Client: The target is C-1-tetrahydrofolate synthase, cytoplasmic, from Eumetazoa, possibly just one domain of it.

Target sequence: MNSGYLARGELKKGTVPCTPRGCLHLIRQSGRKVEGSRAVVLGRSKIVGGAMAELLLWHNATVTVCHSKTVIVQDIVREADILVVGIGSPNHVEADWIKPRAVVIDCGINVILDSSRRSGQRIVGDVDFEGAKKVASYITPVPGGVGPMTVAMLLKNTLEGAMSTAKPL

Starting binder: QEPRLTIPAEDARILLDAIRSLSDDDRGFGVEVLADDPDRIDFEIDARRPRDGRRVRATVRVDQERSEDDDDVFTLDIYLLN

The two are predicted to dock like this:
Amino acid sequence: MNSGYLARGELKKGTVPCTPRGCLHLIRQSGRKVEGSRAVVLGRSKIVGGAMAELLLWHNATVTVCHSKTVIVQDIVREADILVVGIGSPNHVEADWIKPRAVVIDCGINVILDSSRRSGQRIVGDVDFEGAKKVASYITPVPGGVGPMTVAMLLKNTLEGAMSTAKPL
Amino acid sequence: QEPRLTIPAEDARILLDAIRSLSDDDRGFGVEVLADDPDRIDFEIDARRPRDGRRVRATVRVDQERSEDDDDVFTLDIYLLN
């Protein structure tokens, strides 16, 4: 039993694989079958873009990855049964881009000014949540969506990692 | 001396729901609520390794941050159990 796993800062390292796994869990929670679906991933950060695209591909989705140089990105998004967004641009994805009944996973975390808050700030995602929730069959909010699921997955993975032996046989 | 995370206040109850959903999807991962108060949630999580059935448990405490002026955040602490 490696009880020192948490003490060596392994908790921070565990966050990277947890976001795409958390997103997949949320997609399954939505009731959407991943296999055979059209999935679009907006963004190619290590956490969301490549890792998420690879995970969806291994679960037999047809995956398109978009980025800042993608031409006609709205037309690509409009075809998505599953849309995963991680571009770091507040409220960037508009409701009229979104296929009716799509599953939308918003991985964005953007701080914006909000004078009604004591901090003067609040957190929003990359998707226009209020508009998109009228179109999507499932949409994760920001905060309260991918973030808490990522933490839940991190706790689970950390616990499972604590059972690991140092040497495989 | 445990690792600490901060989470937005809106996320505290959603975290518990998220953990429950992982437990529902994985028989090797369990959760039990120990305390559920407006400013604090305590729960125990456990994981069982399928290969040999070994079990690890931890208590997780999610407390409202003590700074009076600041807070939309909660502190998350985890305590491994033997």
């Amino acid at each position: 039993m490696n009880s020192g796993y948490l003490a060596r800062g392994e908790l921070k390292k565990g966050t990277v694989p947890c976001t795409p796994r958390g997103c997949l869990h949320l997609i399954r929670q939505s009731g959407r079958k991943v296999e055979g679906s059209r999935a679009v991933v907006l963004g190619r950060s290590k956490i969301v873009g490549g890792a998420m695209a690879e995970l969806l591909l291994w679960h037999n989705a047809t995956v398109t990855v978009c980025h800042s140089k993608t031409v006609i990105v709205q037309d690509i998004v409009r075809e998505a049964d599953i849309l995963v967004v991680g571009i770091g641009s507040p409220n960037h994805v508009e409701a009229d881009w979104i296929k009716p009944r799509a599953v939308v996973i918003d991985c964005g975390i953007n701080v914006i000014l909000d004078s009604s808050r004591r901090s003067g700030q609040r957190i929003v995602g990359d998707v226009d949540f209020e508009g998109a929730k009228k179109v999507a069959s499932y949409i994760t909010p920001v905060p309260g969506g991918v973030g808490p699921m990522t933490v839940a997955m991190l706790l689970k993975n950390t616990l499972e990692g604590a059972m690991s032996t140092a040497k495989p046989l | 001396q445990e690792p600490r995370l901060t989470i937005p206040a809106e996320d505290a109850r959603i975290l518990l729901d998220a953990i429950r959903s992982l437990s529902d999807d994985d028989r090797g991962f369990g959760v039990e609520v120990l305390a559920d108060d407006p400013d604090r949630i305590d729960f125990e999580i456990d994981a069982r390794r399928p290969r040999d059935g070994r079990r690890v448990r931890a208590t997780v405490r999610v407390d409202q941050e003590r700074s009076e002026d600041d807070d939309d955040v909660f502190t998350l602490d985890i305590y491994l159990l033997n």

Consultant: All structures and outcomes here are model predictions, untested by experiment.

Client: I'm deciding whether to order the D46P, I78F mutant. Does it bind better or worse than the starting design?

Consultant: Much worse; predicted binding drops, and no reliable pose emerges. The binder's D46 and I78 only graze the target's L159 and L155, respectively. Both sit in strands, where proline removes a backbone hydrogen-bond donor, so the fold may suffer, though either substitution could be responsible.

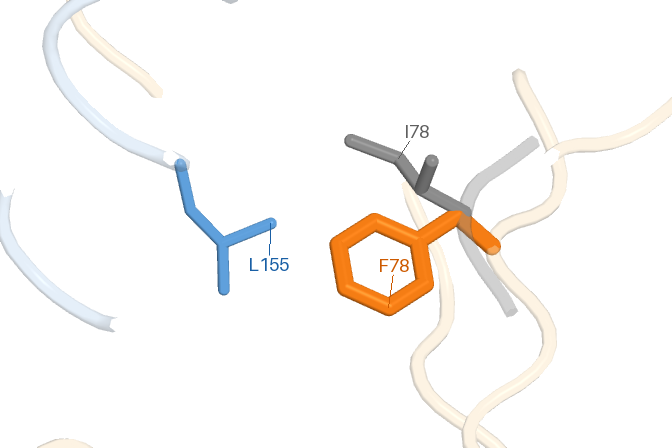
I78F is overlaid on the earlier pose near L155, with the old side chain gray, the new one orange and the target blue. Here and below, any dashes link polar atoms that lie close in one sampled model; only those that persist from model to model count as bonds in the text.

Client: What is L15R with D46R likely to do to binding?

Consultant: Likely diminish it sharply. L15, in the binder's first helix, nestles against the target's P148, V151 and A152; arginine keeps only P148, and R46 makes no lasting contact. The binder shifts, and its I14 and A18 lose their packing. A charge plausibly suits this nonpolar patch poorly.

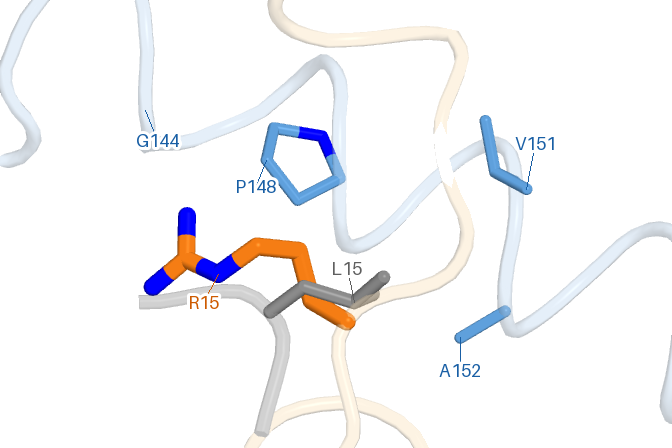
L15R is shown with target residues G144, P148, V151 and A152.

Client: Could you estimate whether L22D with D69Q strengthens, weakens or preserves binding?

Consultant: Weakens it greatly, by this estimate, leaving no dependable pose. The binder's helical L22 lies against the target's H25, M149, A152, M153 and K156, while its loop residue D69 just brushes target R118. Burying a carboxylate beside methionines seems the likelier problem.

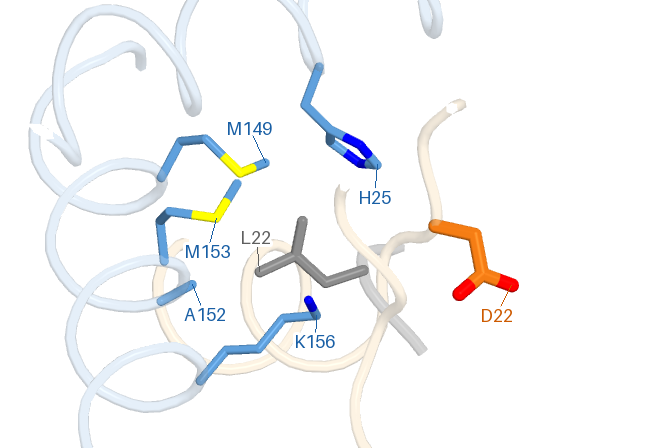
L22D is overlaid on the earlier pose among target residues H25, M149, A152, M153 and K156.

Client: Would the binder bind better or worse after D11F and D69E?

Consultant: Far worse, the prediction says. The binder's helical D11 hydrogen-bonds to the backbone of target G144 and touches P148. Phenylalanine meets the target's P148 and L11 but cannot make that bond, which may explain the shifted pose. E69 has no stable contact.

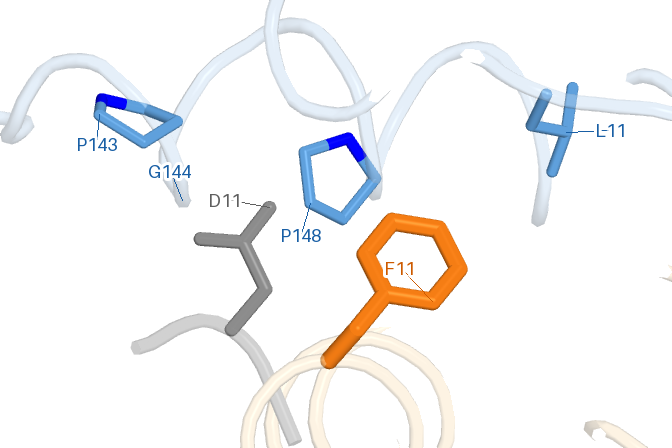
D11F is shown with target residues L11, P143, G144 and P148.

Client: Should the I19V, L22V mutant be considered a downgrade?

Consultant: No, a predicted upgrade, and it becomes the incumbent. On the binder's helix, V19 keeps isoleucine's contact with target A152, while V22 retains H25, M153 and K156 but gives up M149 and A152. The pose shifts: binder F43 and I78 settle onto target L155, and binder S21 hydrogen-bonds to target Q29. Smaller nonpolar side chains may let the binder seat better, though neither substitution is isolated.

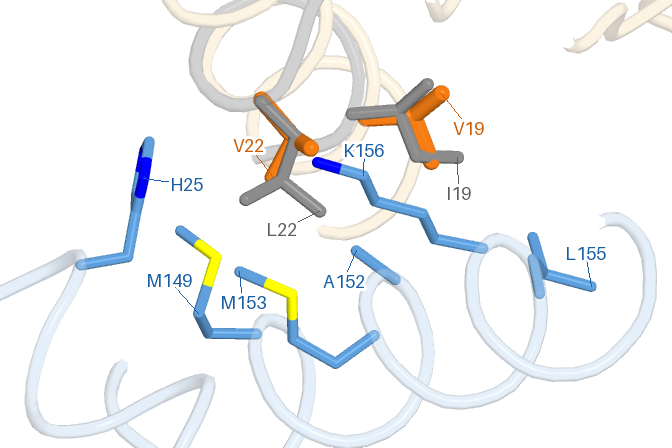
I19V and L22V are shown with target residues including H25, A152, M153 and K156.

Client: Does the F29H, R57Q mutant bind better or worse than the incumbent?

Consultant: Much worse, as modelled, with no trustworthy pose. The binder's strand residue F29 rests against target K156, whereas its R57 only skims target L159. Histidine is smaller and more polar, so it may cover the lysine's hydrocarbon stem less well.

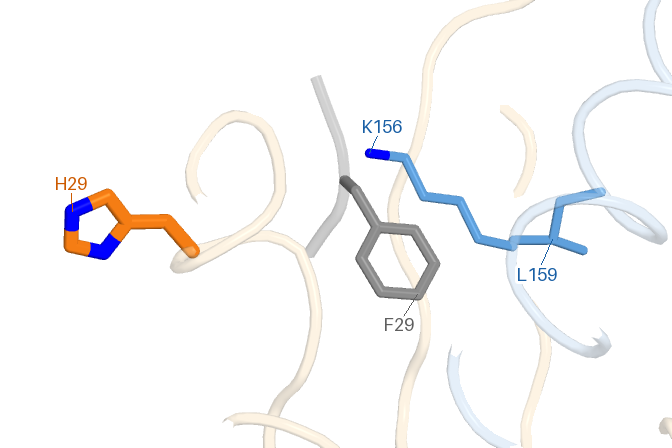
F29H is overlaid on the earlier pose beside target residues K156 and L159.

Client: What are L15F and A47I likely to do?

Consultant: Likely diminish binding. The binder's F15 adds target A152 to leucine's V151 contact, and its strand residue I47 reaches the target's E160 and M163 as well as L159. But the pose moves, breaking binder E10's salt bridge to target R117 and binder S21's bond to target Q29. The added bulk seems to cost polar contacts elsewhere.

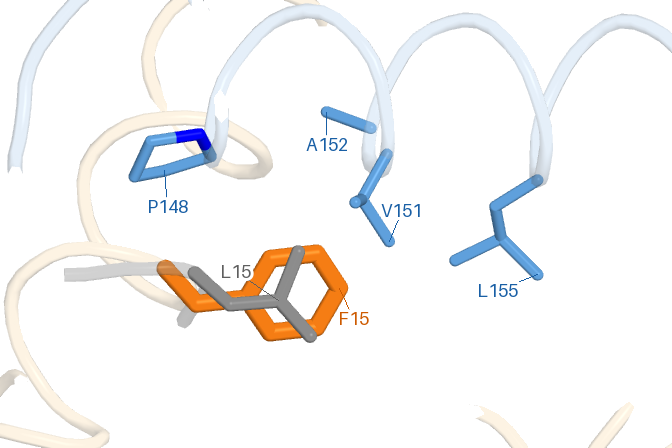
L15F is shown with target residues P148, V151, A152 and L155.

Client: What's your best estimate for D25G with I45Y?

Consultant: Binding weakens severely, by this estimate, and the pose becomes uncertain. The binder's D25 leans on target H25, and its strand residue I45 on the target's L155 and L159. Glycine could loosen the binder's helix, and tyrosine could crowd those leucines.

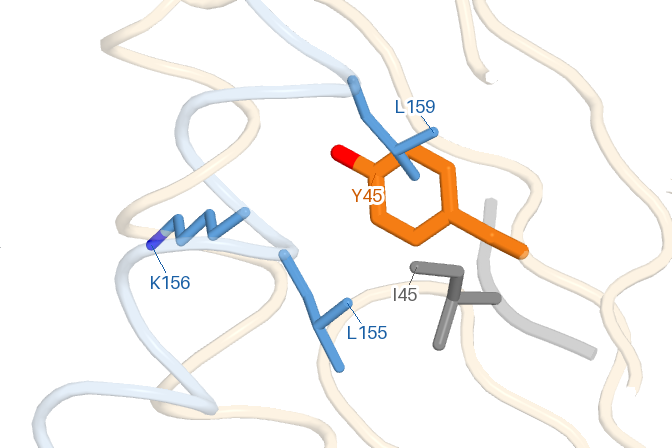
I45Y is overlaid on the earlier pose near target residues L155, K156 and L159.

Client: Would binding be better or worse after I45V and R54V?

Consultant: Better, according to the prediction, so both carry forward into the new incumbent. In the binder's strands, V45 keeps target L159 but releases L155, and position 54 trades target M163 for P168. The binder's R49 gains a hydrogen bond to the target's M163 backbone, and its E2 and L80 reach target T158. Compact side chains may help the sheet settle, but the credit can't be divided.

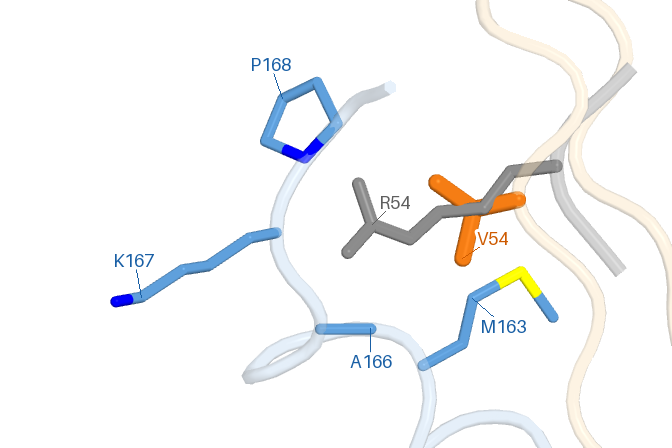
R54V is shown with target residues M163, A166, K167 and P168.

Client: Is the A47L, L76G mutant a downgrade from the incumbent?

Consultant: Yes, a large predicted downgrade, without a credible pose. The binder's A47 sits against target L159, and its L76 lightly touches target V151. Leucine may be too bulky at 47, as isoleucine may be, while glycine at 76 could destabilize its strand.

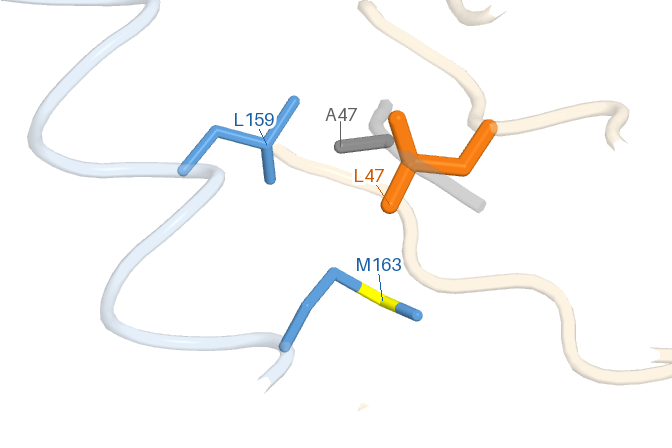
A47L is shown with target residues L159 and M163.

Client: Does the A9L, T75V mutant bind better or worse?

Consultant: Far worse; computed binding drops. Neither binder position, in helix or strand, holds a target contact before or after. The binder's E2 and L80 lose target T158, and its D11 loses target G147, but the local contacts don't explain why.

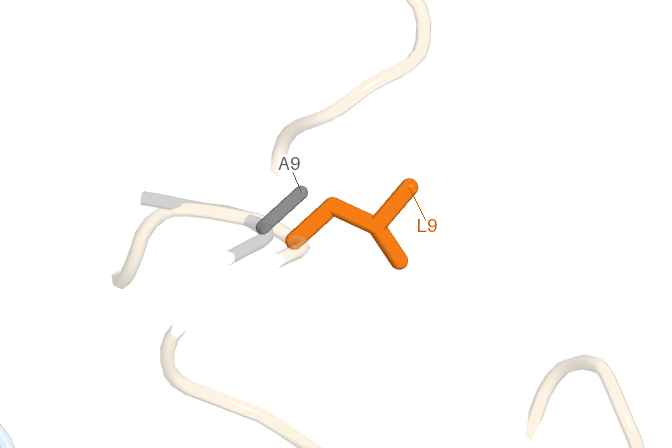
A9L is shown with no target residue close enough to draw.

Client: What is A18G with R48Y likely to do?

Consultant: Likely diminish binding greatly. The binder's A18 fits against the target's P148 and M149, whereas glycine only grazes M149 and A152. Strand position 48 just brushes target M163 either way. The salt bridge from binder E10 to target R117 also disappears. Removing the methyl group plausibly leaves a gap and softens the helix.

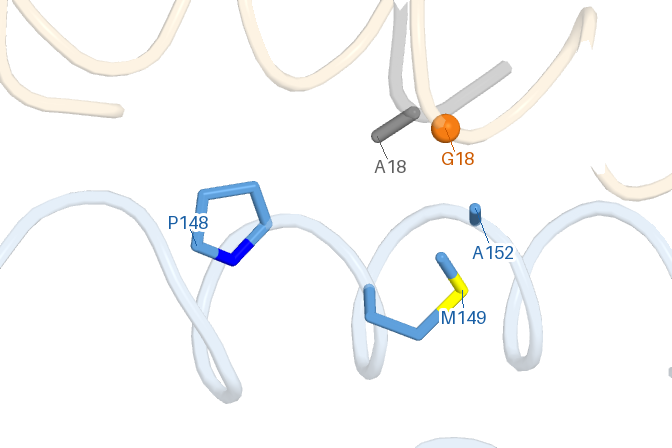
A18G is shown with target residues P148, M149 and A152.

Client: Would you estimate that R57Q with D69L strengthens, weakens or preserves binding?

Consultant: Preserves it, by this estimate, so the incumbent stays. Before and after, binder position 57 skims target L159, and 69 skims the target's R118 and S119. This tolerance points toward F29H, L22D and D11F as the main liabilities in the earlier mutants involving 57 or 69.

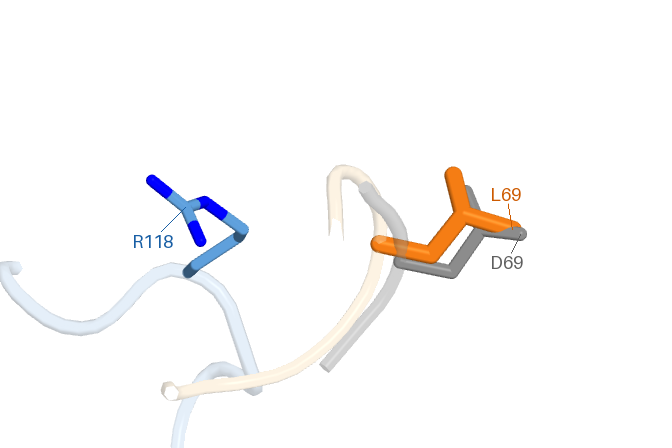
D69L is shown beside target residue R118.

Client: Would binding be better or worse after D46T and D72I?

Consultant: Much worse, as predicted. The binder's loop residue D72 forms a salt bridge with target R118, which isoleucine cannot replace, while T46 stays marginal to target L159. The pose shifts, and binder D11 loses its bond to target G144. The missing charge may matter, though every mutant altering D46 also fares badly.

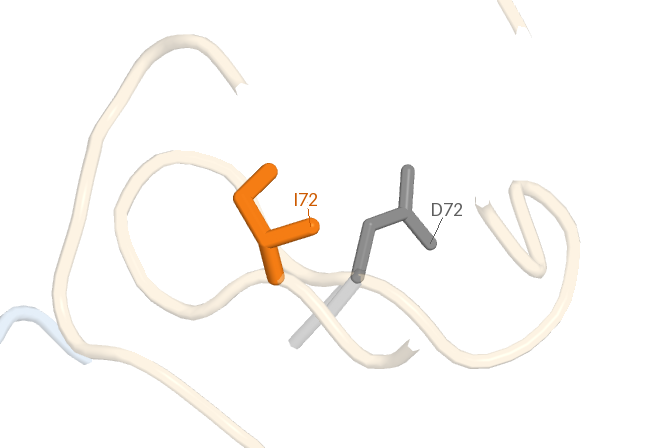
D72I is shown with the old binder overlaid on the new pose and no target residue close enough to draw.

Client: Should F29D with S67W be considered a downgrade?

Consultant: Yes, a steep predicted downgrade, with no convincing pose. The binder's F29 covers the target's K156 and L159, and aspartate, like histidine, probably lacks the nonpolar surface for that. Its loop residue S67 bonds to target R118 through the backbone, an arrangement tryptophan might disturb.

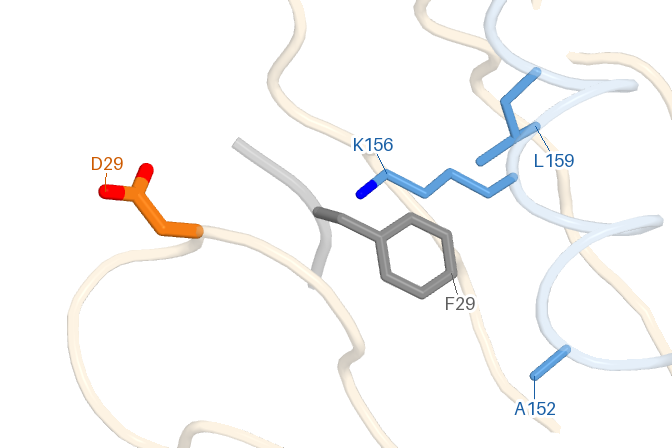
F29D is overlaid on the earlier pose near target residues A152, K156 and L159.

Client: Does the V54Y, E68Q mutant bind better or worse than the incumbent?

Consultant: Neither; predicted binding is about the same, and the incumbent stays. The binder's Y54 touches target A166 instead of P168, and its loop position 68 brushes target R118 either way. Position 54 apparently has room for a ring.

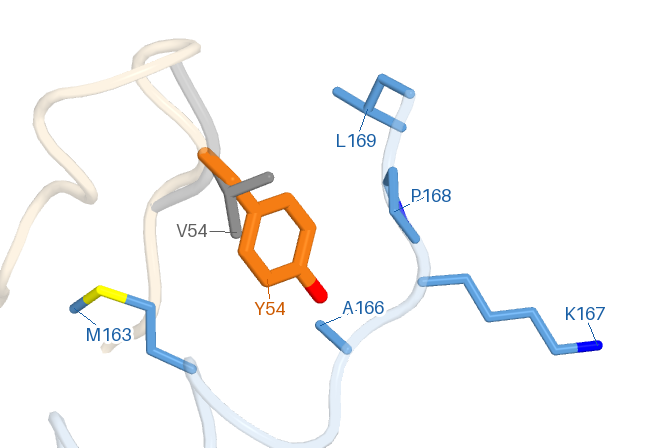
V54Y is shown with target residues including M163, A166 and P168.

Client: Which design comes out best, and what does this target want?

Consultant: The best carries I19V, L22V, I45V and R54V. It is predicted to bind better than the starting design, with a confidently modelled interface.

Final binder: QEPRLTIPAEDARILLDAVRSVSDDDRGFGVEVLADDPDRIDFEVDARRPRDGVRVRATVRVDQERSEDDDDVFTLDIYLLN

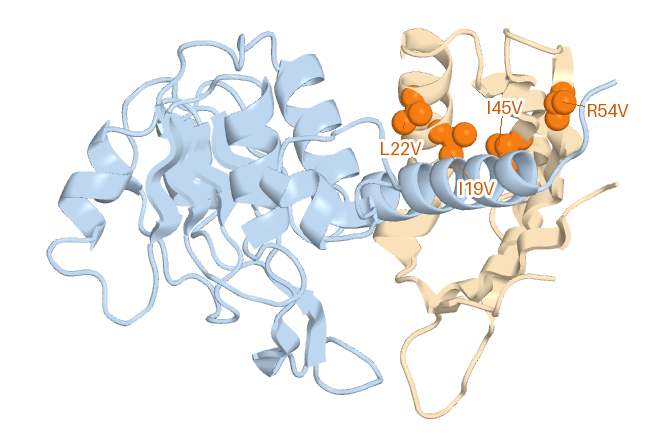
The final complex shows the target in pale blue, the binder in pale orange and the substituted side chains as orange spheres.

Consultant: The predictions favor modest nonpolar side chains along the target's helical surface. On the binder's helix, that means L15, A18, V19 and V22, facing the target from P148 to M153. On its sheet, F29 covers the target's K156 and L159, compact V45 and A47 meet L159, and F43 and I78 meet L155.

They also favor keeping the surrounding polar anchors: binder D11 to the backbone of target G144, R49 to that of M163, and acidic E10, D26, D71 and D72 to the target's R117, K156 and R118. Binder positions 54, 57, 68 and 69 look more forgiving.

They disfavor charge at binder positions 15, 22 and 29, extra bulk at 15, 45 and 47, and glycine or proline within helices and strands. Because the substitutions come in pairs, each single-position preference remains an inference.